Client: One residue stands out at this site, an arginine at the end of a β-strand. It belongs to the target, a bacterial heme-binding protein with this sequence: MNFKKAVQYLEAAKSIGEEQGVQVSVAVLDAAGHLVLVARGKEEAWHGPYMAIGKARLAAAFRKPTSELMEQWKDRPMFGQSLTEIIPGGVTLNKGGFPIFEDGVCIGALGIGGGSPDIDHDIALKTVNSLVKSP

The starting design is a 91-residue minibinder: MSYSIVFEAEYDDDGDRVRIEVDYIESDDDDDDDDRSIADIQVFDDDDDDDPDFWVELDLPMSLDEVIEAVIKIAKIFGLSKIKLKSLKRR

Here is the predicted structure of the unmutated complex.
């Protein structure tokens, strides 16, 4: 994950969020779960960026969309809750986090905040798909 | 080394004036062997110093020139224009 690619994710996420009437918070992490870029959008709540980071961190840790992890762990709420205390920096077990793959290799993760969980998921999904299709 | 960088700009849609404040820290000068740099980009209304309209943090290897390029690109993504560098101070 480099600066130019992280800014491409920011641009795409912000554009897609605006199409849906959402001022997004965006987080981009590398494959090791380190923060690369985080942004709070105009008029976004102050905690939005931290929620976005937590979603990206969870997606990076398990290499899966956070929506999928929520479904996988729906019957184990104590396990889901324990992750927020075990993973350094904290995680957000809510929709809107996606791993980023290039050629089958995880290069990082994206986290989206600012909308409802389903809207954050849709923005994140469309953002990742838009950049996979770009050469 | 650390730098304090200030730009002025305007929103495209209504022409509202903003101040872009950038704090940039080069990793090599902070007693750390870490190669990563930190750039904090905060955008304020003219008279509002309490809460930025939006902000971006970057934490990866970047030169000062790359930080300036990033600030301009990010500002345009957020709908700013007439971006002018007003000061650049090494601290």
């Amino acid at each position: 994950m480099n600066f130019k690619k992280a800014v491409q994710y920011l641009e795409a996420a912000k554009s897609i969020g605006e199409e849906q009437g959402v001022q997004v918070s965006v987080a981009v992490l590398d494959a090791a779960g380190h923060l690369v870029l985080v942004a709070r959008g105009k008029e976004e709540a102050w905690h939005g960026p931290y929620m976005a980071i937590g979603k990206a961190r969870l997606a990076a840790a398990f290499r899966k969309p956070t929506s999928e992890l929520m479904e996988q762990w729906k019957d184990r709420p104590m396990f889901g809750q324990s992750l927020t205390e075990i993973i350094p920096g904290g995680v957000t077990l809510n929709k809107g986090g996606f791993p980023i793959f290039e050629d089958g290799v995880c290069i990082g993760a994206l986290g989206i905040g600012g909308g409802s969980p389903d809207i954050d998921h849709d923005i994140a999904l469309k953002t990742v798909n838009s950049l996979v299709k770009s050469p | 080394m650390s730098y304090s960088i200030v730009f002025e700009a305007e929103y495209d849609d209504d022409g509202d004036r903003v101040r872009i404040e950038v704090d940039y820290i080069e990793s090599d000068d902070d007693d750390d062997d870490d190669d990563r740099s930190i750039a904090d980009i905060q955008v304020f209304d003219d008279d509002d110093d309490d809460d930025p309209d939006f902000w971006v943090e970057l934490d990866l290897p970047m030169s000062l020139d790359e930080v300036i390029e990033a600030v301009i690109k990010i500002a345009k993504i957020f709908g700013l224009s007439k971006i002018k560098l007003k000061s650049l101070k090494r601290r």

How do the two fit together?

Consultant: All the structures and binding effects here are computed, not measured. That arginine, target R40, forms a salt bridge with binder D51 and a hydrogen bond with the backbone of binder P52. The binder's fourth strand pairs with the target's strand, with backbone hydrogen bonds joining binder W55, E57 and D59 to target R40, V38 and V36, respectively. Alongside, the binder's first helix meets a target helix bearing F3, V7, L10, E11 and K14.

Client: What does the binder mutation D51P do?

Consultant: It is expected to hurt. The aspartate in this loop pairs with target R40, whereas proline has no charge and finds no lasting contact. The lost salt bridge is the likely cost, though proline may also constrain the loop. The starting sequence remains the working design.

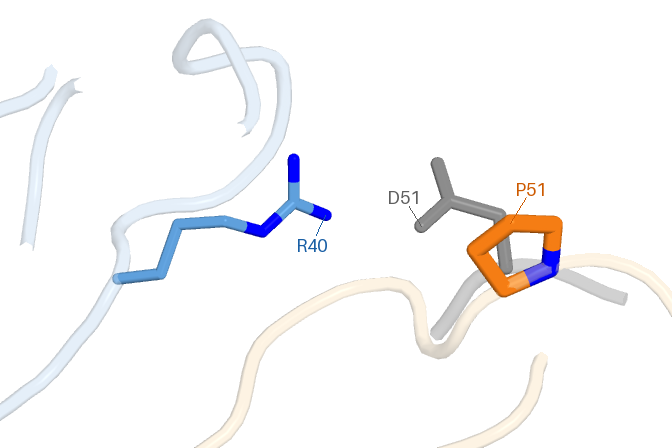
D51P beside target R40, with the old side chain in gray, the new one in orange and the target in blue. Here and below, any dashes link polar atoms that lie close in one sampled model; a bond that most other predictions lack is treated as absent in the text.

Client: And E57D/L60N/F78L?

Consultant: Predicted binding is far weaker, and the mutant is dropped. In the working design, E57 pairs with target V38, L60 rests against target N2, F3 and V36, and helix residue F78 meets target L10 and K14. The mutant cannot be placed reliably, so its contacts are unknown. Aspartate and asparagine are poor strand formers and may unsettle the pairing, but no single mutation can be blamed.

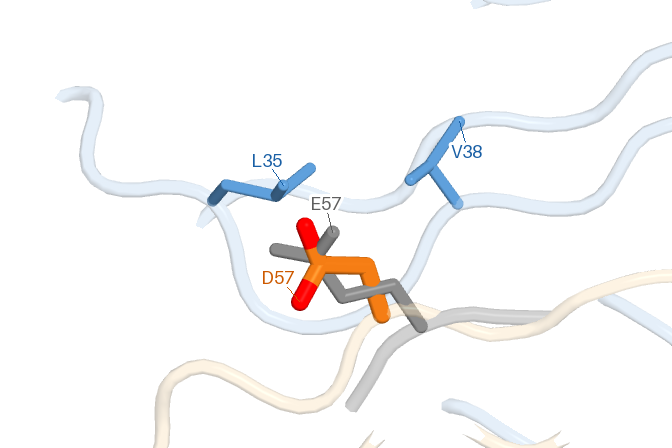
E57D, overlaid on the earlier design's pose, with target L35 and V38.

Client: How about L58F/D59K/F78Y?

Consultant: The modelled interface improves, and this becomes the working design. On the pairing strand, L58 reaches only target L37, while phenylalanine also reaches F3 and V7 on the target helix. K59 keeps the backbone bond to target V36 and adds contact with target L35. Y78 retains target K14 but gives up L10, which binder V56 now touches. Binder E69 and I77 also pick up target F3 and K14, respectively. Fuller hydrophobic packing by F58 is a plausible reason, although the mutations arrive together and share the credit.

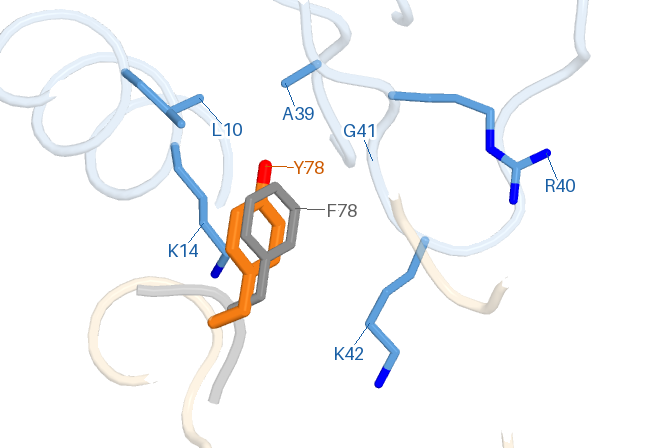
F78Y with target L10, K14, A39, R40, G41 and K42.

Client: What happens with K73R, on the binder's helix?

Consultant: Predicted binding is about the same. Both side chains lie against target V7, presumably through their hydrocarbon stems. Arginine also puts its positive charge near target K4, which offers it no attraction. The working design keeps K73.

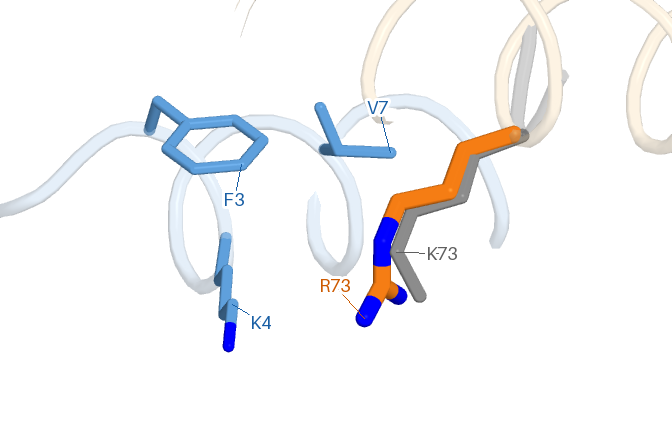
K73R with target F3, K4 and V7.

Client: What about V56D, on the pairing strand?

Consultant: That is expected to reduce affinity sharply. Valine sits among target L10, L37 and A39, all nonpolar, and with aspartate no dependable bound arrangement emerges. Burying a charge there is probably costly, as is losing a good strand former. V56 stays.

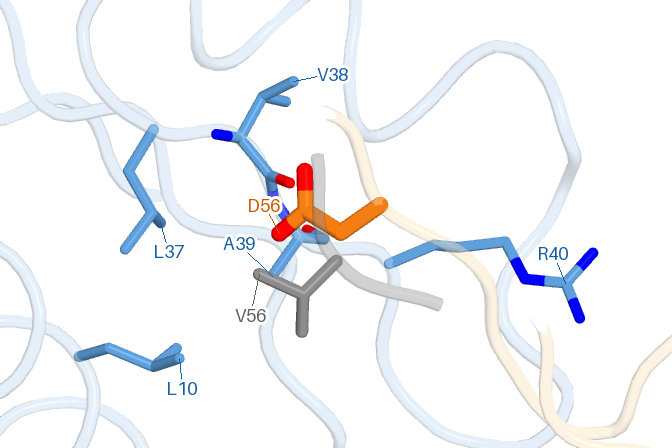
V56D, overlaid on the earlier design's pose, with target L10, L37, V38, A39 and R40.

Client: How does D53K/E57M/F58L fare?

Consultant: It is predicted to bind more weakly and is not kept. D53 has a backbone hydrogen bond with target R40, while lysine only grazes that area. M57 adds side-chain contact with target V38, but L58 loses target F3 and V7. Elsewhere, binder R36 gains a hydrogen bond to the backbone of target L35, while binder K59, K73 and I77 lose their packing against target L35, V7 and K14. The thinner contact with the target helix may outweigh the gains, though the mutations' effects cannot be separated.

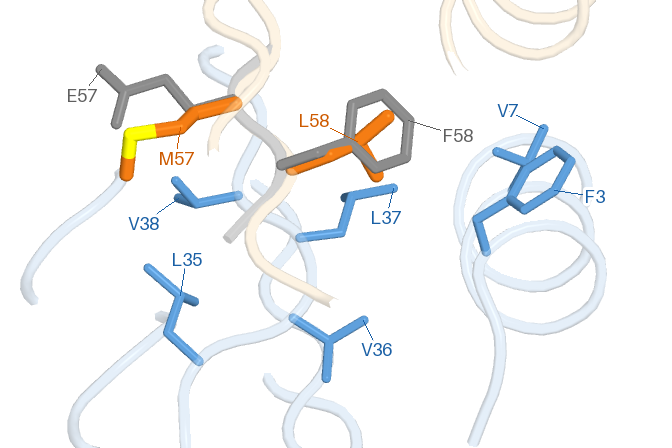
E57M and F58L with target F3, V7, L35, V36, L37 and V38.

Client: And E57L alone?

Consultant: This one is expected to help. Like glutamate, leucine makes the backbone bond to target V38, but it also lays its side chain against that valine. A nonpolar neighbour probably suits the valine better than a charged one. Binder R36 gains a hydrogen bond to the backbone of target L35 as binder K59 leaves that residue, and binder K73 reaches target F3. E57L joins the working design.

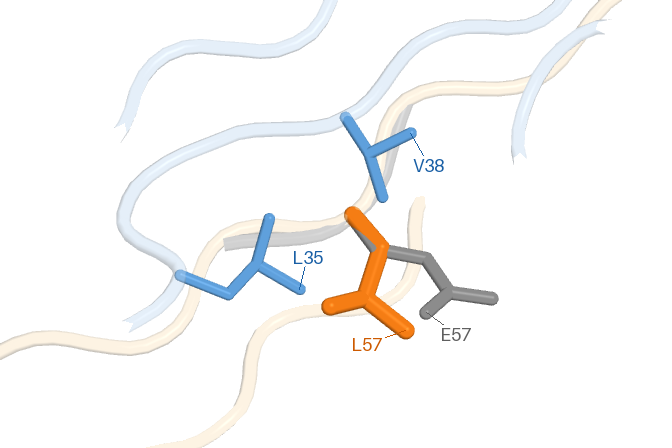
E57L with target L35 and V38.

Client: What comes of D51A/V56A/K59N?

Consultant: The modelled interface deteriorates, so the working design stands. A51 cannot form the salt bridge to target R40, and A56 touches target A39 but no longer L10 or L37. N59 keeps the strand pairing and adds a hydrogen bond to the backbone of target L35. Binder R36 trades its own bond there for a salt bridge with target D30, and binder D53 and Y78 gain contacts at target R40 and G41. Those additions apparently fail to offset what the alanines lose, though each mutation's share is unknown.

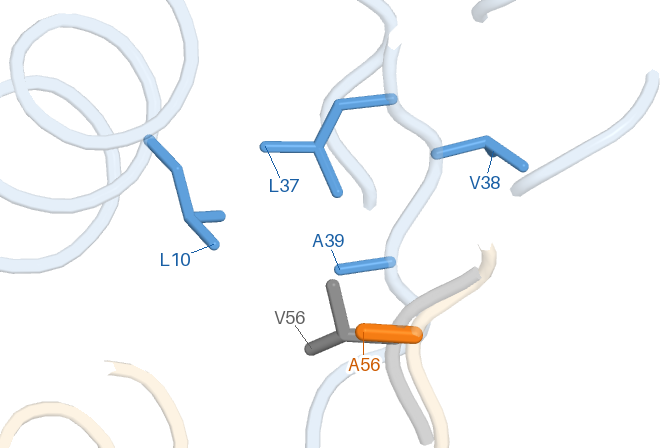
V56A with target L10, L37, V38 and A39.

Client: What does F54W do, near the start of the pairing strand?

Consultant: Predicted binding is weaker. Phenylalanine lies against target G41, where the lack of a side chain lets a ring approach the backbone. Tryptophan meets target K42 instead, and binder K73 and I77 lose their packing against target V7 and K14. The larger ring may nudge the binder out of position. F54 is retained.

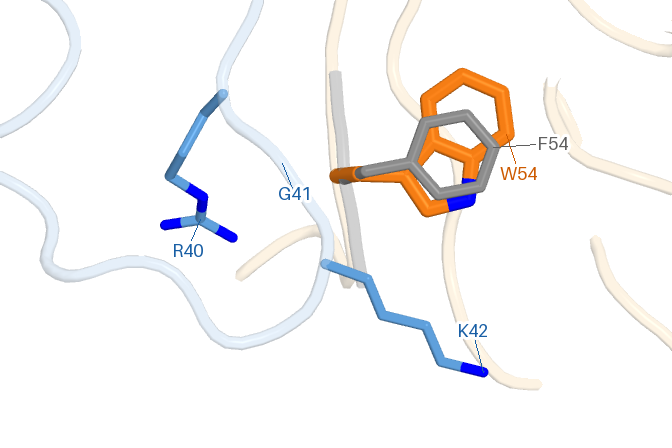
F54W with target R40, G41 and K42.

Client: And V56W?

Consultant: It is expected to hurt badly. Tryptophan keeps valine's contacts with target L37 and A39 but loses L10. Binder F58 also parts from target V7, and binder E69 and K73 from target F3, although binder D53 and I74 gain contacts with target R40 and V7. The ring seems too bulky for this space. Taken with the aspartate and alanine mutants, this suggests a need for a nonpolar side chain of moderate size, and valine stays.

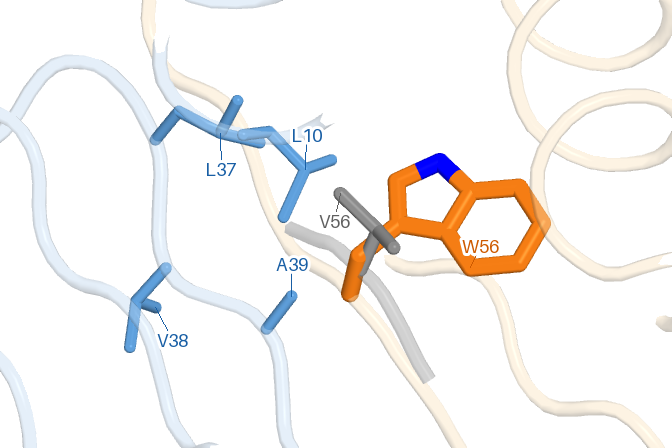
V56W with target L10, L37, V38 and A39.

Client: What about L60A, at the far end of that strand?

Consultant: The mutant is predicted to bind more tightly and becomes the working design. Leucine presses against target N2 and F3, whereas alanine only brushes target F3 and V36. Target F3 now meets binder E66 in place of E69 and K73. The contacts do not clearly explain the gain, though a smaller side chain may let that phenylalanine settle more comfortably against the binder's helix.

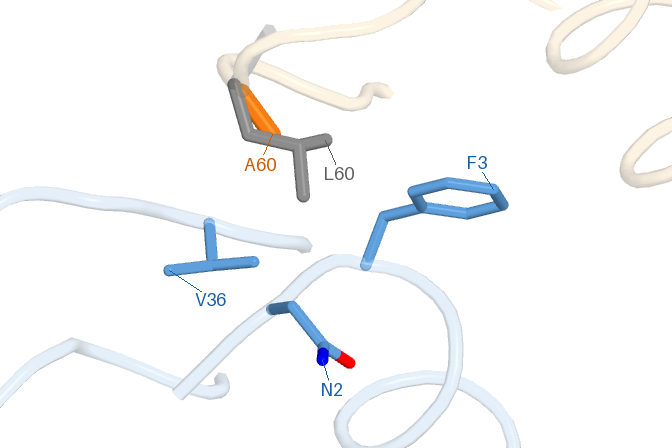
L60A with target N2, F3 and V36.

Client: How does V6I/D45S/E66D compare?

Consultant: Expected affinity is essentially unchanged. Binder positions 6 and 45, on the first and third strands, have no persistent contact with the target before or after. On the binder's helix, aspartate touches target F3 as glutamate does, so the extra length seems unimportant. None of these is carried forward.

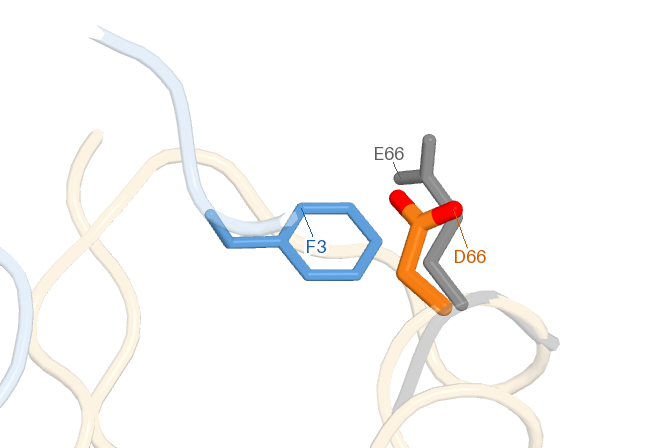
E66D with target F3.

Client: And D35N?

Consultant: The modelled interface is no better or worse. Neither side chain in this binder loop engages the target, which probably explains why removing the charge matters so little. The working design keeps D35.

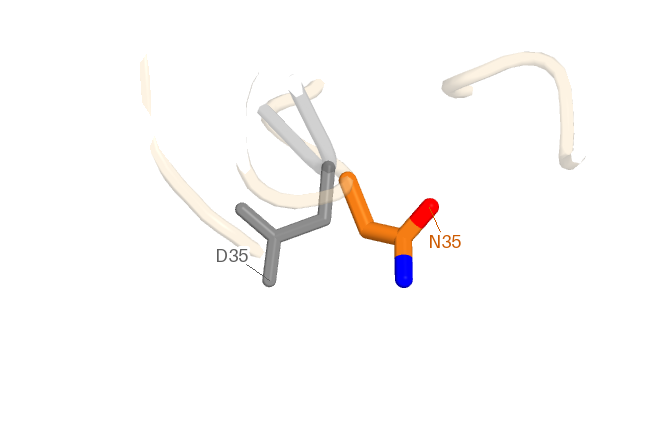
D35N, with no target residue close enough to be drawn.

Client: What is the effect of D53Y?

Consultant: It is expected to reduce affinity. In the working design, the aspartate only skims target R40 through E43. Tyrosine settles against target K42, but binder I77 loses a backbone hydrogen bond with target K14. As with F54W, a large ring against this target loop may disturb the contact between the helices. The mutation is set aside.

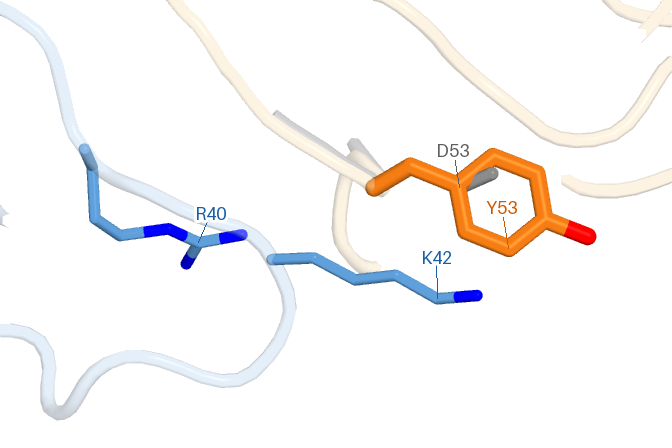
D53Y with target R40 and K42.

Client: What about W55F?

Consultant: Predicted binding holds roughly steady. Phenylalanine keeps the backbone bond to target R40 and the packing against target R40 and P49, giving up only tryptophan's contact with target V38. A single ring appears sufficient, but offers no advantage, so W55 remains.

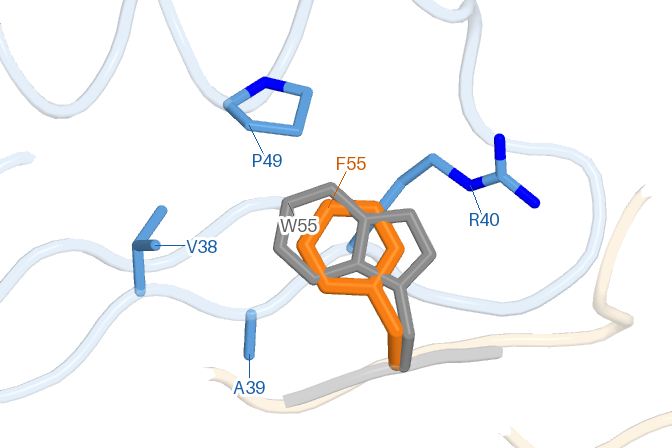
W55F with target V38, A39, R40 and P49.

Client: And D53Q?

Consultant: It is expected neither to help nor to hurt. Glutamine, like aspartate, makes only glancing contact with target R40 through E43, suggesting that the negative charge is dispensable here. The working design is unchanged.

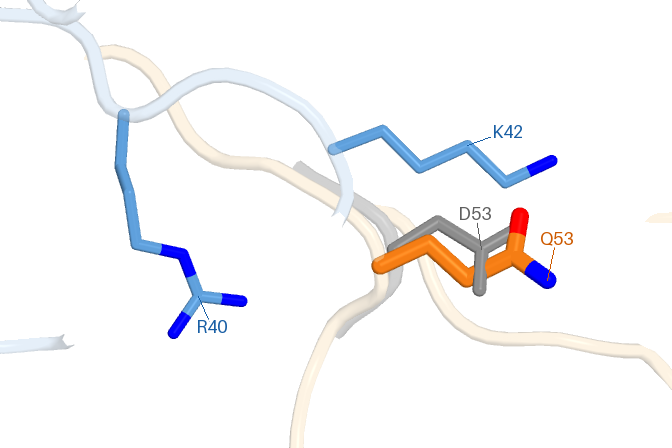
D53Q with target R40 and K42.

Client: Which design comes out best overall?

Consultant: The one carrying E57L/L58F/D59K/L60A/F78Y. It is predicted to bind far more tightly than the starting design, and its interface is modelled with confidence. Its sequence is: MSYSIVFEAEYDDDGDRVRIEVDYIESDDDDDDDDRSIADIQVFDDDDDDDPDFWVLFKAPMSLDEVIEAVIKIAKIYGLSKIKLKSLKRR

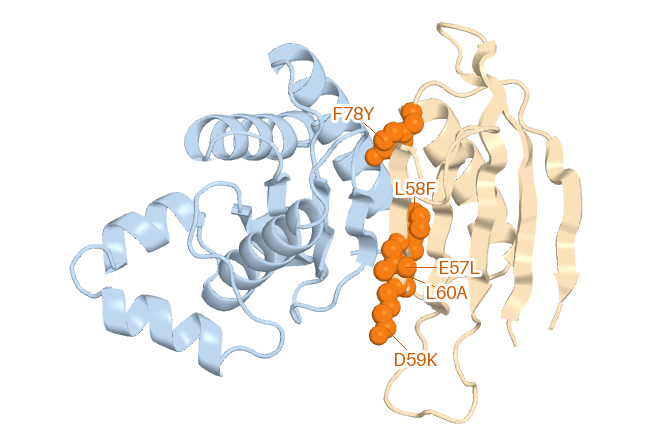
The whole final complex, with the target in pale blue, the binder in pale orange and the side chains that differ from the start as orange spheres.

Client: So what does this target want from a binder?

Consultant: The predictions favor a strand that pairs with target R40, V38 and V36 through the backbone of binder positions 55, 57 and 59, with nonpolar side chains sized to their surroundings. That means phenylalanine at 54 against target G41, tryptophan or phenylalanine at 55 against target R40 and P49, valine at 56 among target L10, L37 and A39, and leucine at 57 beside target V38. They also favor aspartate at binder 51 to pair with target R40, and a small residue at binder 60 next to target F3.

Binder F58, which spans target F3, V7 and L37, is favored together with binder K59 and Y78, though none is assessed alone. The binder's helix completes the modelled interface, with E66 on target F3, K73 and I74 on target V7, a salt bridge from K73 to target E11, and I77 and Y78 at target K14.

The predictions argue against charge or great bulk at binder 56, tryptophan at 54, tyrosine at 53, and losing the salt bridge to target R40. Shrinking binder 56 or 58 also looks unfavorable, though that evidence comes only from combined mutations.